# Side-chain changes in a minibinder against a putative restriction endonuclease domain

The target is a putative restriction endonuclease domain-containing protein from the PVC group.

Target sequence: MSALPSSPLVSVEEYLAGEAVAEQKHEYVGGMIYMMAGGRNRHHRIATNAVATLHAGLRGQRCAAFNSDTKVRVRSTPKTRFYYPDAMVVCEPNPEDDVFQDQPVVIVEVLSESTRRVDEGEKRDAYLTIPSLRVLLLVEPERPRVSVDRRGSDGGFERSWREGEDAVVALPELGSELPLRELYAA

Starting binder sequence: METVKVPALMKENGKAEYQPVTVALDPKNATKEGDIITYRSNGIMVMLDKDGKPIASSQIEAEQ

A model of the two together, with the target as the first chain:
Amino acid sequence: MSALPSSPLVSVEEYLAGEAVAEQKHEYVGGMIYMMAGGRNRHHRIATNAVATLHAGLRGQRCAAFNSDTKVRVRSTPKTRFYYPDAMVVCEPNPEDDVFQDQPVVIVEVLSESTRRVDEGEKRDAYLTIPSLRVLLLVEPERPRVSVDRRGSDGGFERSWREGEDAVVALPELGSELPLRELYAA
Amino acid sequence: METVKVPALMKENGKAEYQPVTVALDPKNATKEGDIITYRSNGIMVMLDKDGKPIASSQIEAEQ
Repeated sequence: MSALPSSPLVSVEEYLAGEAVAEQKHEYVGGMIYMMAGGRNRHHRIATNAVATLHAGLRGQRCAAFNSDTKVRVRSTPKTRFYYPDAMVVCEPNPEDDVFQDQPVVIVEVLSESTRRVDEGEKRDAYLTIPSLRVLLLVEPERPRVSVDRRGSDGGFERSWREGEDAVVALPELGSELPLRELYAA
Repeated sequence: METVKVPALMKENGKAEYQPVTVALDPKNATKEGDIITYRSNGIMVMLDKDGKPIASSQIEAEQ
């Protein structure tokens, strides 16, 4: 439908140029720049544990784990988006000189109180459109509980949960696993 | 009139850099969609949540 009265929107090229010199990270959705809230140490510890555990489980394989400084580009939605997932695994990485990844297989997001609703709604929906994605993990920071969106044989995602320190998220897609005890380790 | 400061990409001389920009919260330039209020002023669009916290912005083009 018709164009709205508007100010200029930020192009992808402008966003990427700005991020290259910015002192803080920004997310991007269809021409709008989103400010990212800072995280608490608990959030960062869980994110670090996720990257470390995934990395260790991928030793000797072609897939690689990336931390929260790597952008994911989502072009499968009507508007192009860029996010910084807390951890992701990519098995067909973009060239080393690129500043983003297009084909994540696993994404891990550690929820925060200030962004929980967006993380569980719009961001989740965007991630699930990515053709390469097999597993999306939304990790609660305050207690050992992880929601798992897993792509099934019909191509759609099915949601389940794992809860408790003795629980394990199986990752047969990577020949690996992610024990909650490792995620929540002090 | 109330104002808010947001980071915005400013394009000058072929460069785009984030700069803090002060945006007037003029009700005449506001639209509301659900809990989000969007203001358009001085070549910028800023979105505020229900608590008045800025959550998103557009770019401002410098005049030549």

All structures and effects on binding described here are computational predictions, not measurements.

## 1. I36K and S57F

Binder Ile36, on strand 4, has no persistent target contact, while Ser57, on strand 6, pairs its backbone with target Ile33. Together, I36K and S57F are predicted to stabilize the complex, and this variant becomes the parent, the best design so far and the basis for the next step.

Lys36 forms a salt bridge with target Glu120. Phe57 keeps the backbone bond and lays its ring against target His26, Ile33 and Met35, although binder Met47 loses its packing with target Met32. Either the charge pair or the added nonpolar contact could explain the gain.

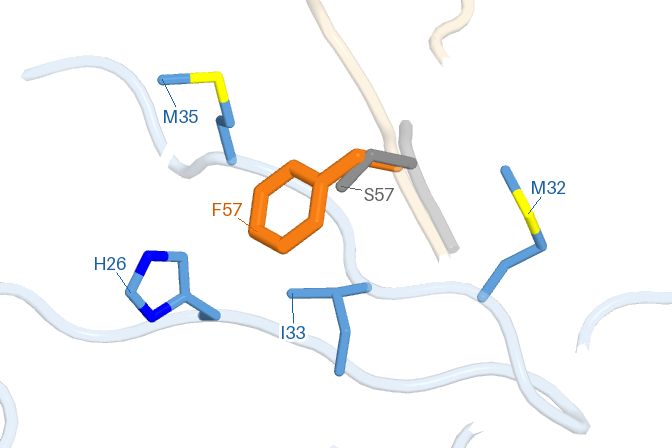
S57F is shown with the old side chain in gray, the new one in orange, and target His26, Met32, Ile33 and Met35 in blue. Throughout, dashed lines are the polar contacts of just the one model drawn; some don't hold up in repeat predictions, and the text doesn't count them.

## 2. L9I and P54F

Binder Leu9, on strand 1, rests against target Val10, Glu14 and Ile33, and loop residue Pro54 meets target Met35. With L9I and P54F, the modeled complex seems far more loosely bound, and the parent is kept.

The variant cannot be placed reliably on the target, so its contacts are unknown. Branching near the backbone at position 9 or a bulky ring replacing the rigid proline may spoil the fit.

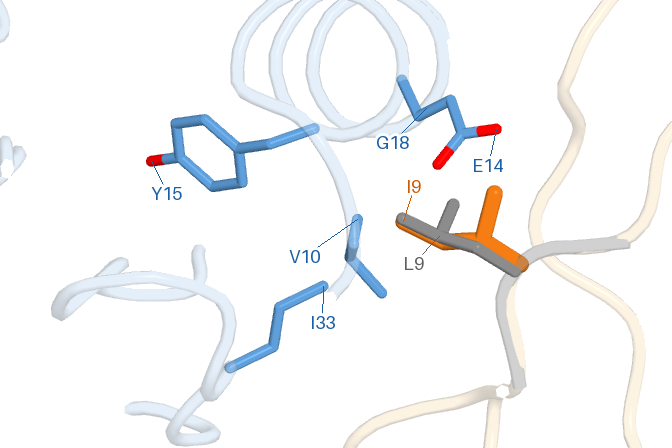
L9I is shown with target Val10, Glu14, Tyr15, Gly18 and Ile33.

## 3. Y18S and F57Y

Binder Tyr18, on strand 2, contacts target Gly18, Ala22, His26 and Ile33 and hydrogen-bonds to target Glu19. Binder Phe57 covers target His26, Ile33 and Met35. Y18S with F57Y is predicted to give a poorer binder than the parent, so neither is retained.

Ser18 only grazes target Val21, while Tyr57 keeps the contacts of Phe57 except that with target His26. The likelier cause is that serine is too short to fill the space beside the target helix.

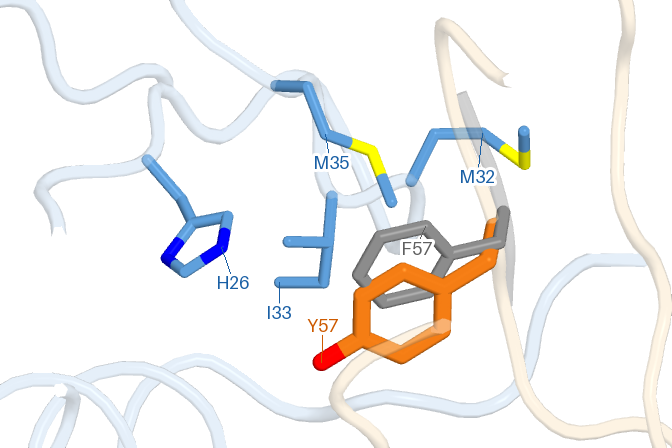
F57Y is shown with target His26, Met32, Ile33 and Met35.

## 4. Q59R

Binder Gln59, on strand 6, lies against target Val10. The change modeled here is Q59R, and it appears to enhance binding. It is carried forward.

Arg59 forms a backbone hydrogen bond with target Leu9 and a salt bridge with target Glu14, which binder Lys11 gives up. Binder Tyr18 also gains a hydrogen bond to target His26. The long, positive side chain probably reaches the glutamate while letting the strand pair with the target backbone.

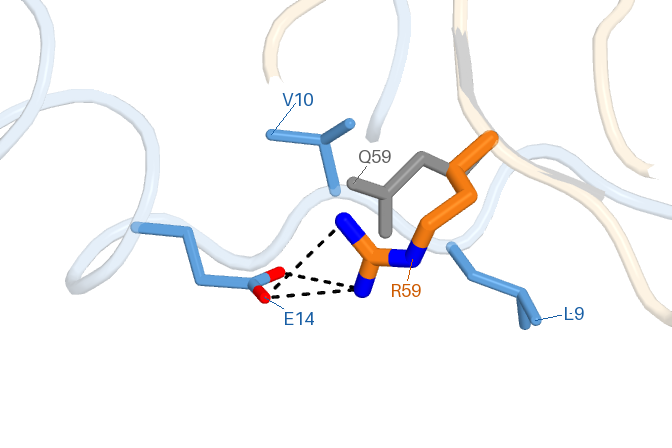
Q59R is shown with target Leu9, Val10 and Glu14.

## 5. Y18V and P54A

Binder Tyr18 now hydrogen-bonds to target Glu19 and His26 in addition to its ring contacts, and binder Pro54 only brushes target Met35. Judged against the parent, Y18V with P54A confers diminished predicted binding and is dropped.

Val18 touches target Gly18 and Val21 but makes neither hydrogen bond, while Ala54 remains marginal. The contacts point to the missing tyrosine, although a more flexible loop may contribute.

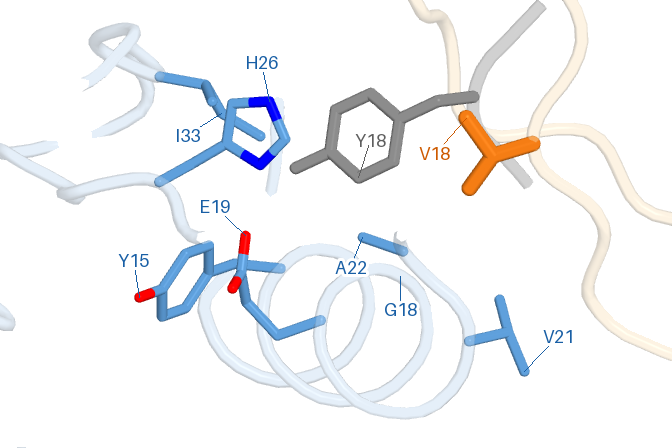
Y18V is shown with target residues including Gly18, Glu19, Val21, Ala22 and His26.

## 6. Y18M and I60R

Binder Tyr18 spans target Gly18, Ala22, His26 and Ile33, and binder Ile60, in a loop, contacts target Ser6. When Y18M and I60R are made, predicted binding goes down sharply, and the parent stands.

No dependable bound arrangement emerges to explain the drop. Methionine lacks the tyrosine ring and hydroxyl, but the new charge at position 60 could also be responsible.

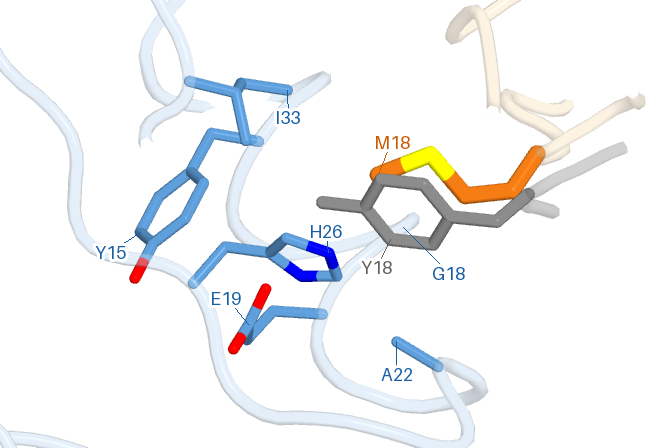
Y18M is shown with target Tyr15, Gly18, Glu19, Ala22, His26 and Ile33.

## 7. T31V

Binder Thr31, on strand 3, makes only glancing contact with target Pro5. T31V is predicted to destabilize the complex and is not kept.

Val31 has no lasting target contact. Binder Arg40 loses its contact with target Pro5 and its hydrogen bond to target Ser6, and binder Phe57 leaves target Met35. Replacing a hydroxyl with a methyl group thus seems to act indirectly, perhaps by shifting neighboring side chains.

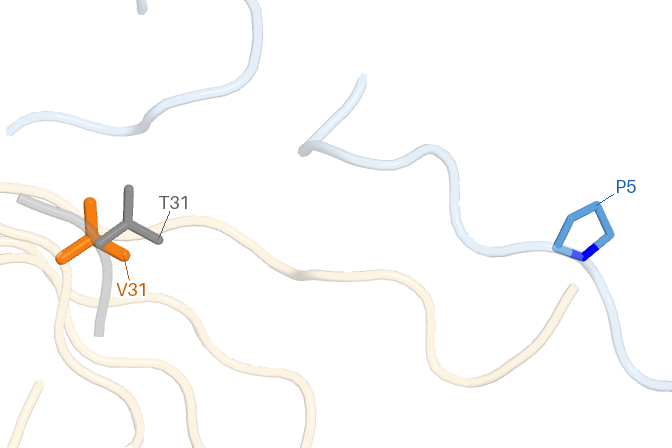
T31V is shown with target Pro5.

## 8. L9F and M47G

Binder Leu9 sits against target Glu14, and Met47, on strand 5, lightly touches target Met32 and Tyr34. With L9F and M47G, the computed complex seems much more loosely bound, so both are discarded.

The binder's placement is too uncertain to assign contacts. Phenylalanine may crowd the target helix, and glycine, which generally favors strands poorly, may weaken the binder's sheet.

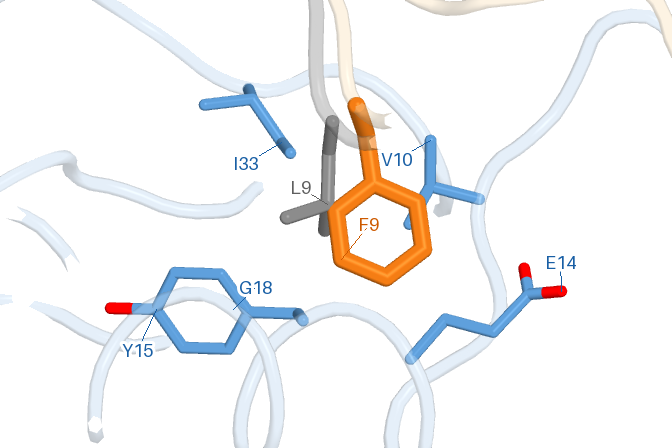
L9F is shown with target Val10, Glu14, Tyr15, Gly18 and Ile33.

## 9. A16I and S58N

Binder Ala16, on strand 2, skims target Glu14, Ala17, Gly18 and Val21. Binder Ser58, on strand 6, fits against target Pro8 and Met32 and hydrogen-bonds to the backbone of target Leu9 and Gly31. A16I with S58N is expected to give a far poorer binder than the parent, which is retained.

Ile16 settles against target Glu14 and Ala17, but Asn58 keeps only target Met32. Binder Arg40, Met45 and Arg59 also lose interactions with target Ser6, Pro8 and Leu9, respectively. Asparagine is probably too large for the serine site and pushes this target loop away.

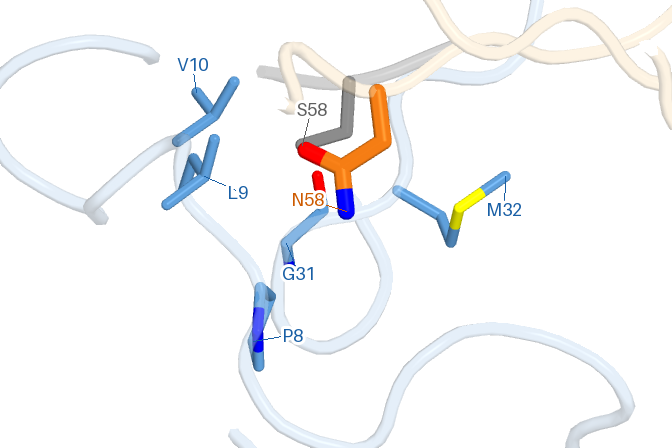
S58N is shown with target Pro8, Leu9, Val10, Gly31 and Met32.

## 10. R40H and S58V

Binder Arg40, on strand 4, contacts target Pro5 and hydrogen-bonds to the backbone of target Ser6, while binder Ser58 links target Leu9 and Gly31. Modeled together, R40H and S58V appear to impair binding severely and are dropped.

His40 has no stable target contact. Val58 touches target Leu9 and Met32 without the serine's hydrogen bonds. Binder Met45, Arg59 and Ile60 lose interactions with the target's N-terminal loop, although binder Pro54 gains contact with target Met35. Both changes plausibly remove anchors for that loop.

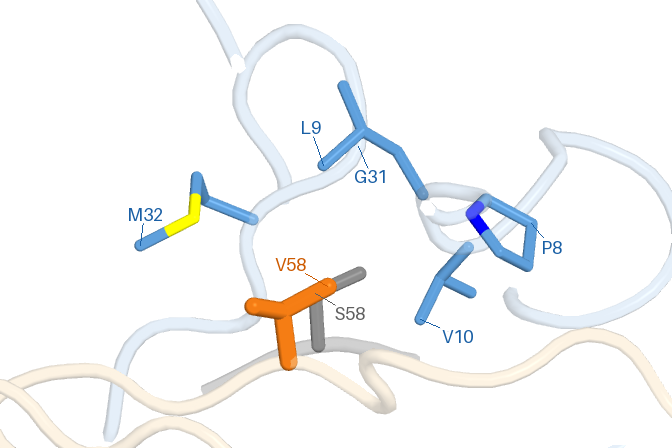
S58V is shown with target Pro8, Leu9, Val10, Gly31 and Met32.

## 11. F57I and S58N

Binder Phe57 lies over target Ile33 and Met35, and binder Ser58 bonds to target Leu9 and Gly31. Relative to the parent, F57I with S58N confers greatly diminished predicted binding, and neither is kept.

Ile57 retains the backbone pairing and the contact with target Met35. Asn58 still touches target Met32 but now bonds to the backbone of target Ile33. Binder Arg40 releases target Pro5 and Ser6, and binder Val6 leaves target Met35. As in step 9, losing the serine is the likely cause.

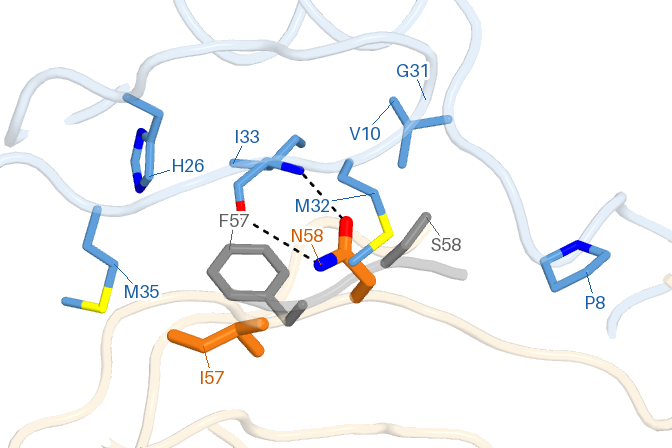
S58N and F57I are shown with target residues including Pro8, Gly31, Met32, Ile33 and Met35.

## 12. A56S

Binder Ala56, on strand 6, rests against target Tyr34. When A56S is made, computed binding falls steeply, and the parent stays.

Ser56 still touches target Tyr34. Binder Lys11 regains its salt bridge with target Glu14, binder Pro54 meets target Met35, and binder Arg40 loses target Pro5. These shifts do not explain so large a drop, but burying a hydroxyl without a partner might.

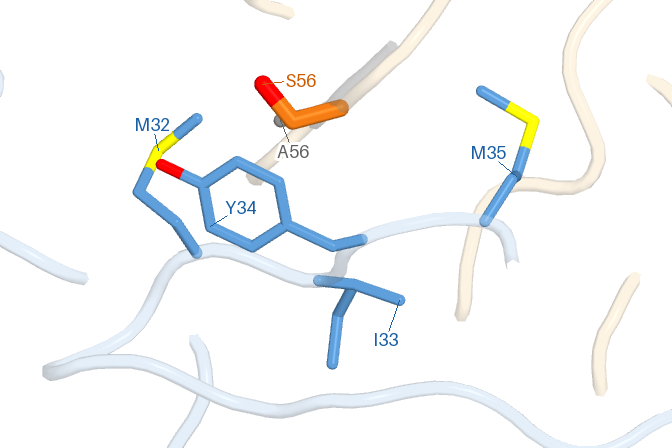
A56S is shown with target Met32, Ile33, Tyr34 and Met35.

## 13. K36E and D49A

In this parent, binder Lys36 has no persistent target contact, and Asp49, on strand 5, just reaches target Arg116. K36E and D49A together are predicted to destabilize the complex and are not adopted.

Neither new residue engages the target. Binder Arg40 loses its bond to target Ser6, while binder Pro54 gains target Met35. Charge may matter, since Glu36 could repel target Asp119 and Glu120, and Ala49 offers no attraction for the arginine.

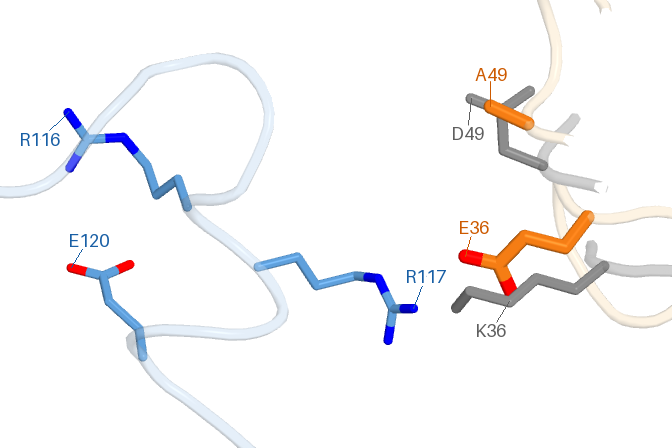
K36E and D49A are shown with target Arg116, Arg117 and Glu120.

## 14. M45E and F57A

Binder Met45, on strand 5, contacts target Pro8 and Met32, and binder Phe57 covers target Ile33 and Met35. With M45E and F57A, the modeled complex seems more loosely bound, so the parent is unchanged.

Glu45 keeps only target Met32, and Ala57 only its backbone bond. Binder Ser58 loses target Pro8 and Leu9, although binder Pro54 gains target Met35. A carboxylate probably suits the nonpolar site at position 45 poorly, and alanine's weak preference for strands may add to the cost.

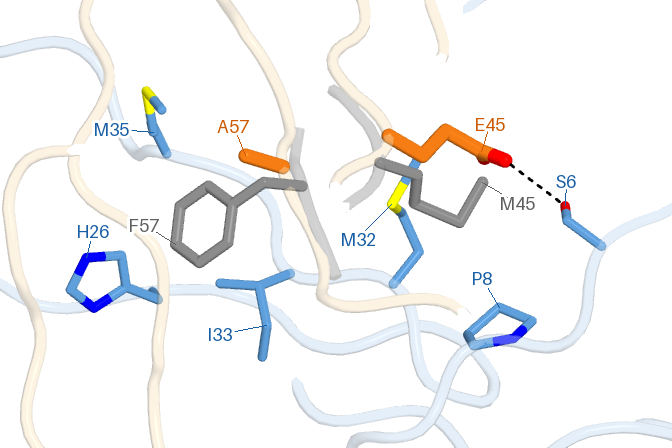
F57A and M45E are shown with target Ser6, Pro8, His26, Met32, Ile33 and Met35.

## 15. A16V and F57T

Binder Ala16 makes faint contact along the target helix from Glu14 to Val21, and binder Phe57 lies on target Ile33 and Met35. A16V with F57T is predicted to give a better binder than the parent, and both are carried forward.

Val16 rests on target Ala17, and binder Leu9 gains contact with target Gly18. Thr57 keeps just the backbone bond to target Ile33, so the ring appears dispensable. A closer fit to the helix could explain the gain, as could the preference of both new residues for strands.

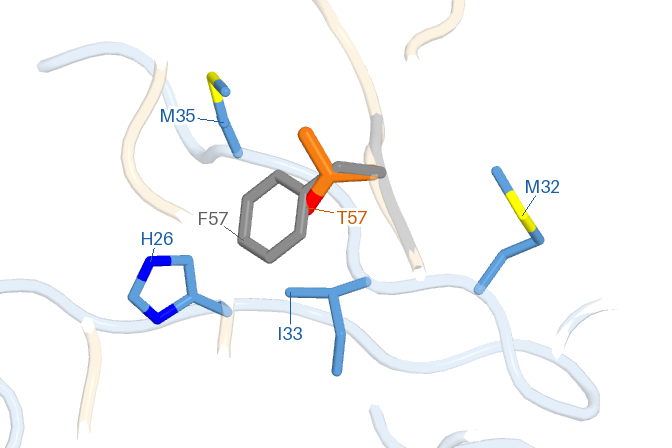
F57T is shown with target His26, Met32, Ile33 and Met35.

## 16. R59N

Binder Arg59 pairs with the backbone of target Leu9, touches target Val10 and forms a salt bridge with target Glu14. R59N, modeled alone, appears to impair binding and is dropped.

Asn59 keeps only target Val10. Binder Leu9, Arg40 and Met45 also lose target Gly18, Ser6 and Pro8, respectively. Together with step 4, this suggests that a long cation serves here better than a neutral amide.

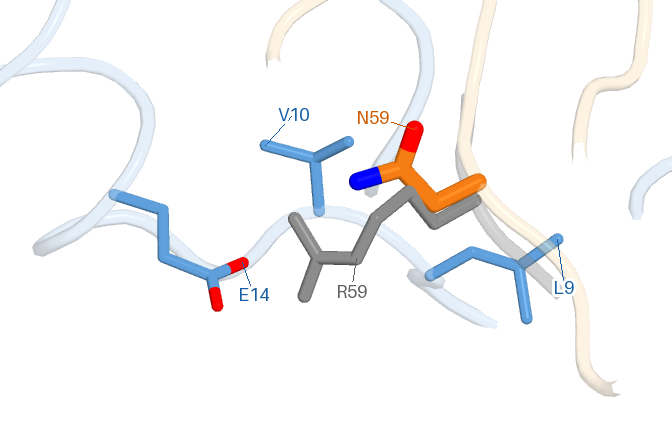
R59N is shown with target Leu9, Val10 and Glu14.

## 17. M45E and M47Q

Binder Met45 sits against target Pro8 and Met32, while binder Met47 grazes target Met32 and Tyr34. Compared with the parent, M45E with M47Q confers much weaker predicted binding, and neither is retained.

Glu45 again loses target Pro8, and Gln47 only brushes target Tyr34. Binder Arg40 and Arg59 lose target Ser6 and Val10, respectively. Polar side chains probably cover this hydrophobic patch poorly, although the two effects cannot be separated.

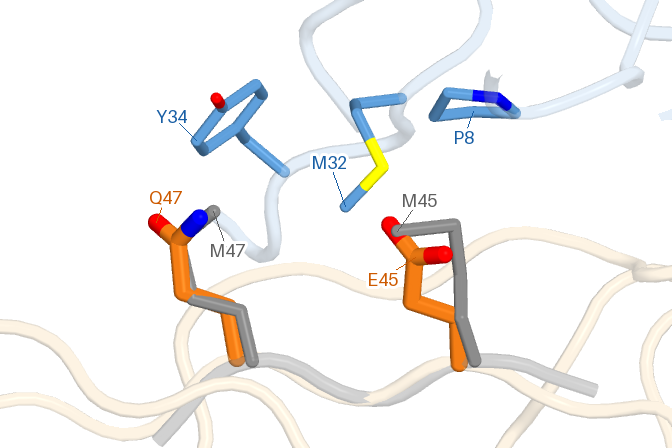
M45E and M47Q are shown with target Pro8, Met32 and Tyr34.

## What the predictions favor

The best design comes from step 15. It differs from the start by A16V, I36K, S57T and Q59R and is predicted to bind far better, with a confidently modeled interface.

Final binder sequence: METVKVPALMKENGKVEYQPVTVALDPKNATKEGDKITYRSNGIMVMLDKDGKPIATSRIEAEQ

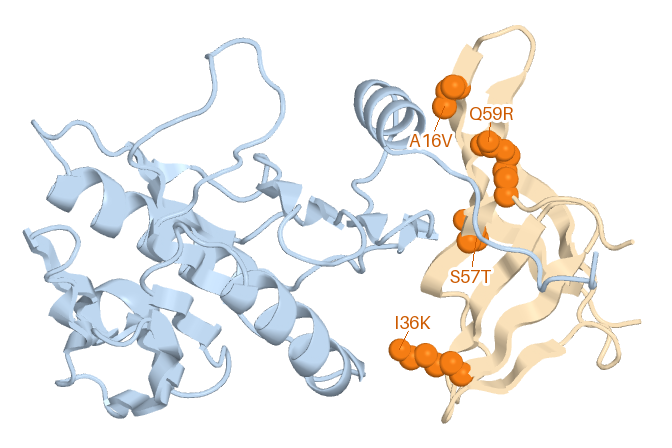
The final complex is shown with the target in pale blue, the binder in pale orange, and side chains that differ from the start as orange spheres.

The predictions favor a binder strand whose positions 55, 57 and 59 pair with the backbone of target Met35, Ile33 and Leu9. Along it, they favor alanine at 56 against target Tyr34, serine at 58 bonding to target Leu9 and Gly31, and arginine at 59 for target Glu14. Position 57 accommodates either phenylalanine or threonine.

Facing the target helix, the preferred binder residues are Tyr18, with its ring and hydroxyl, and the aliphatic Leu9 and Val16. Binder Met45 covers target Pro8 and Met32, Arg40 holds the backbone of target Ser6, and Lys36 finds an acidic partner, target Asp119 in the final design.

Single changes argue against serine at binder position 56, neutral amides at 59 and valine at 31. Paired changes, whose individual effects are less certain, argue against replacing binder Leu9 or Tyr18, enlarging Ser58, or placing a negative charge at 36 or 45.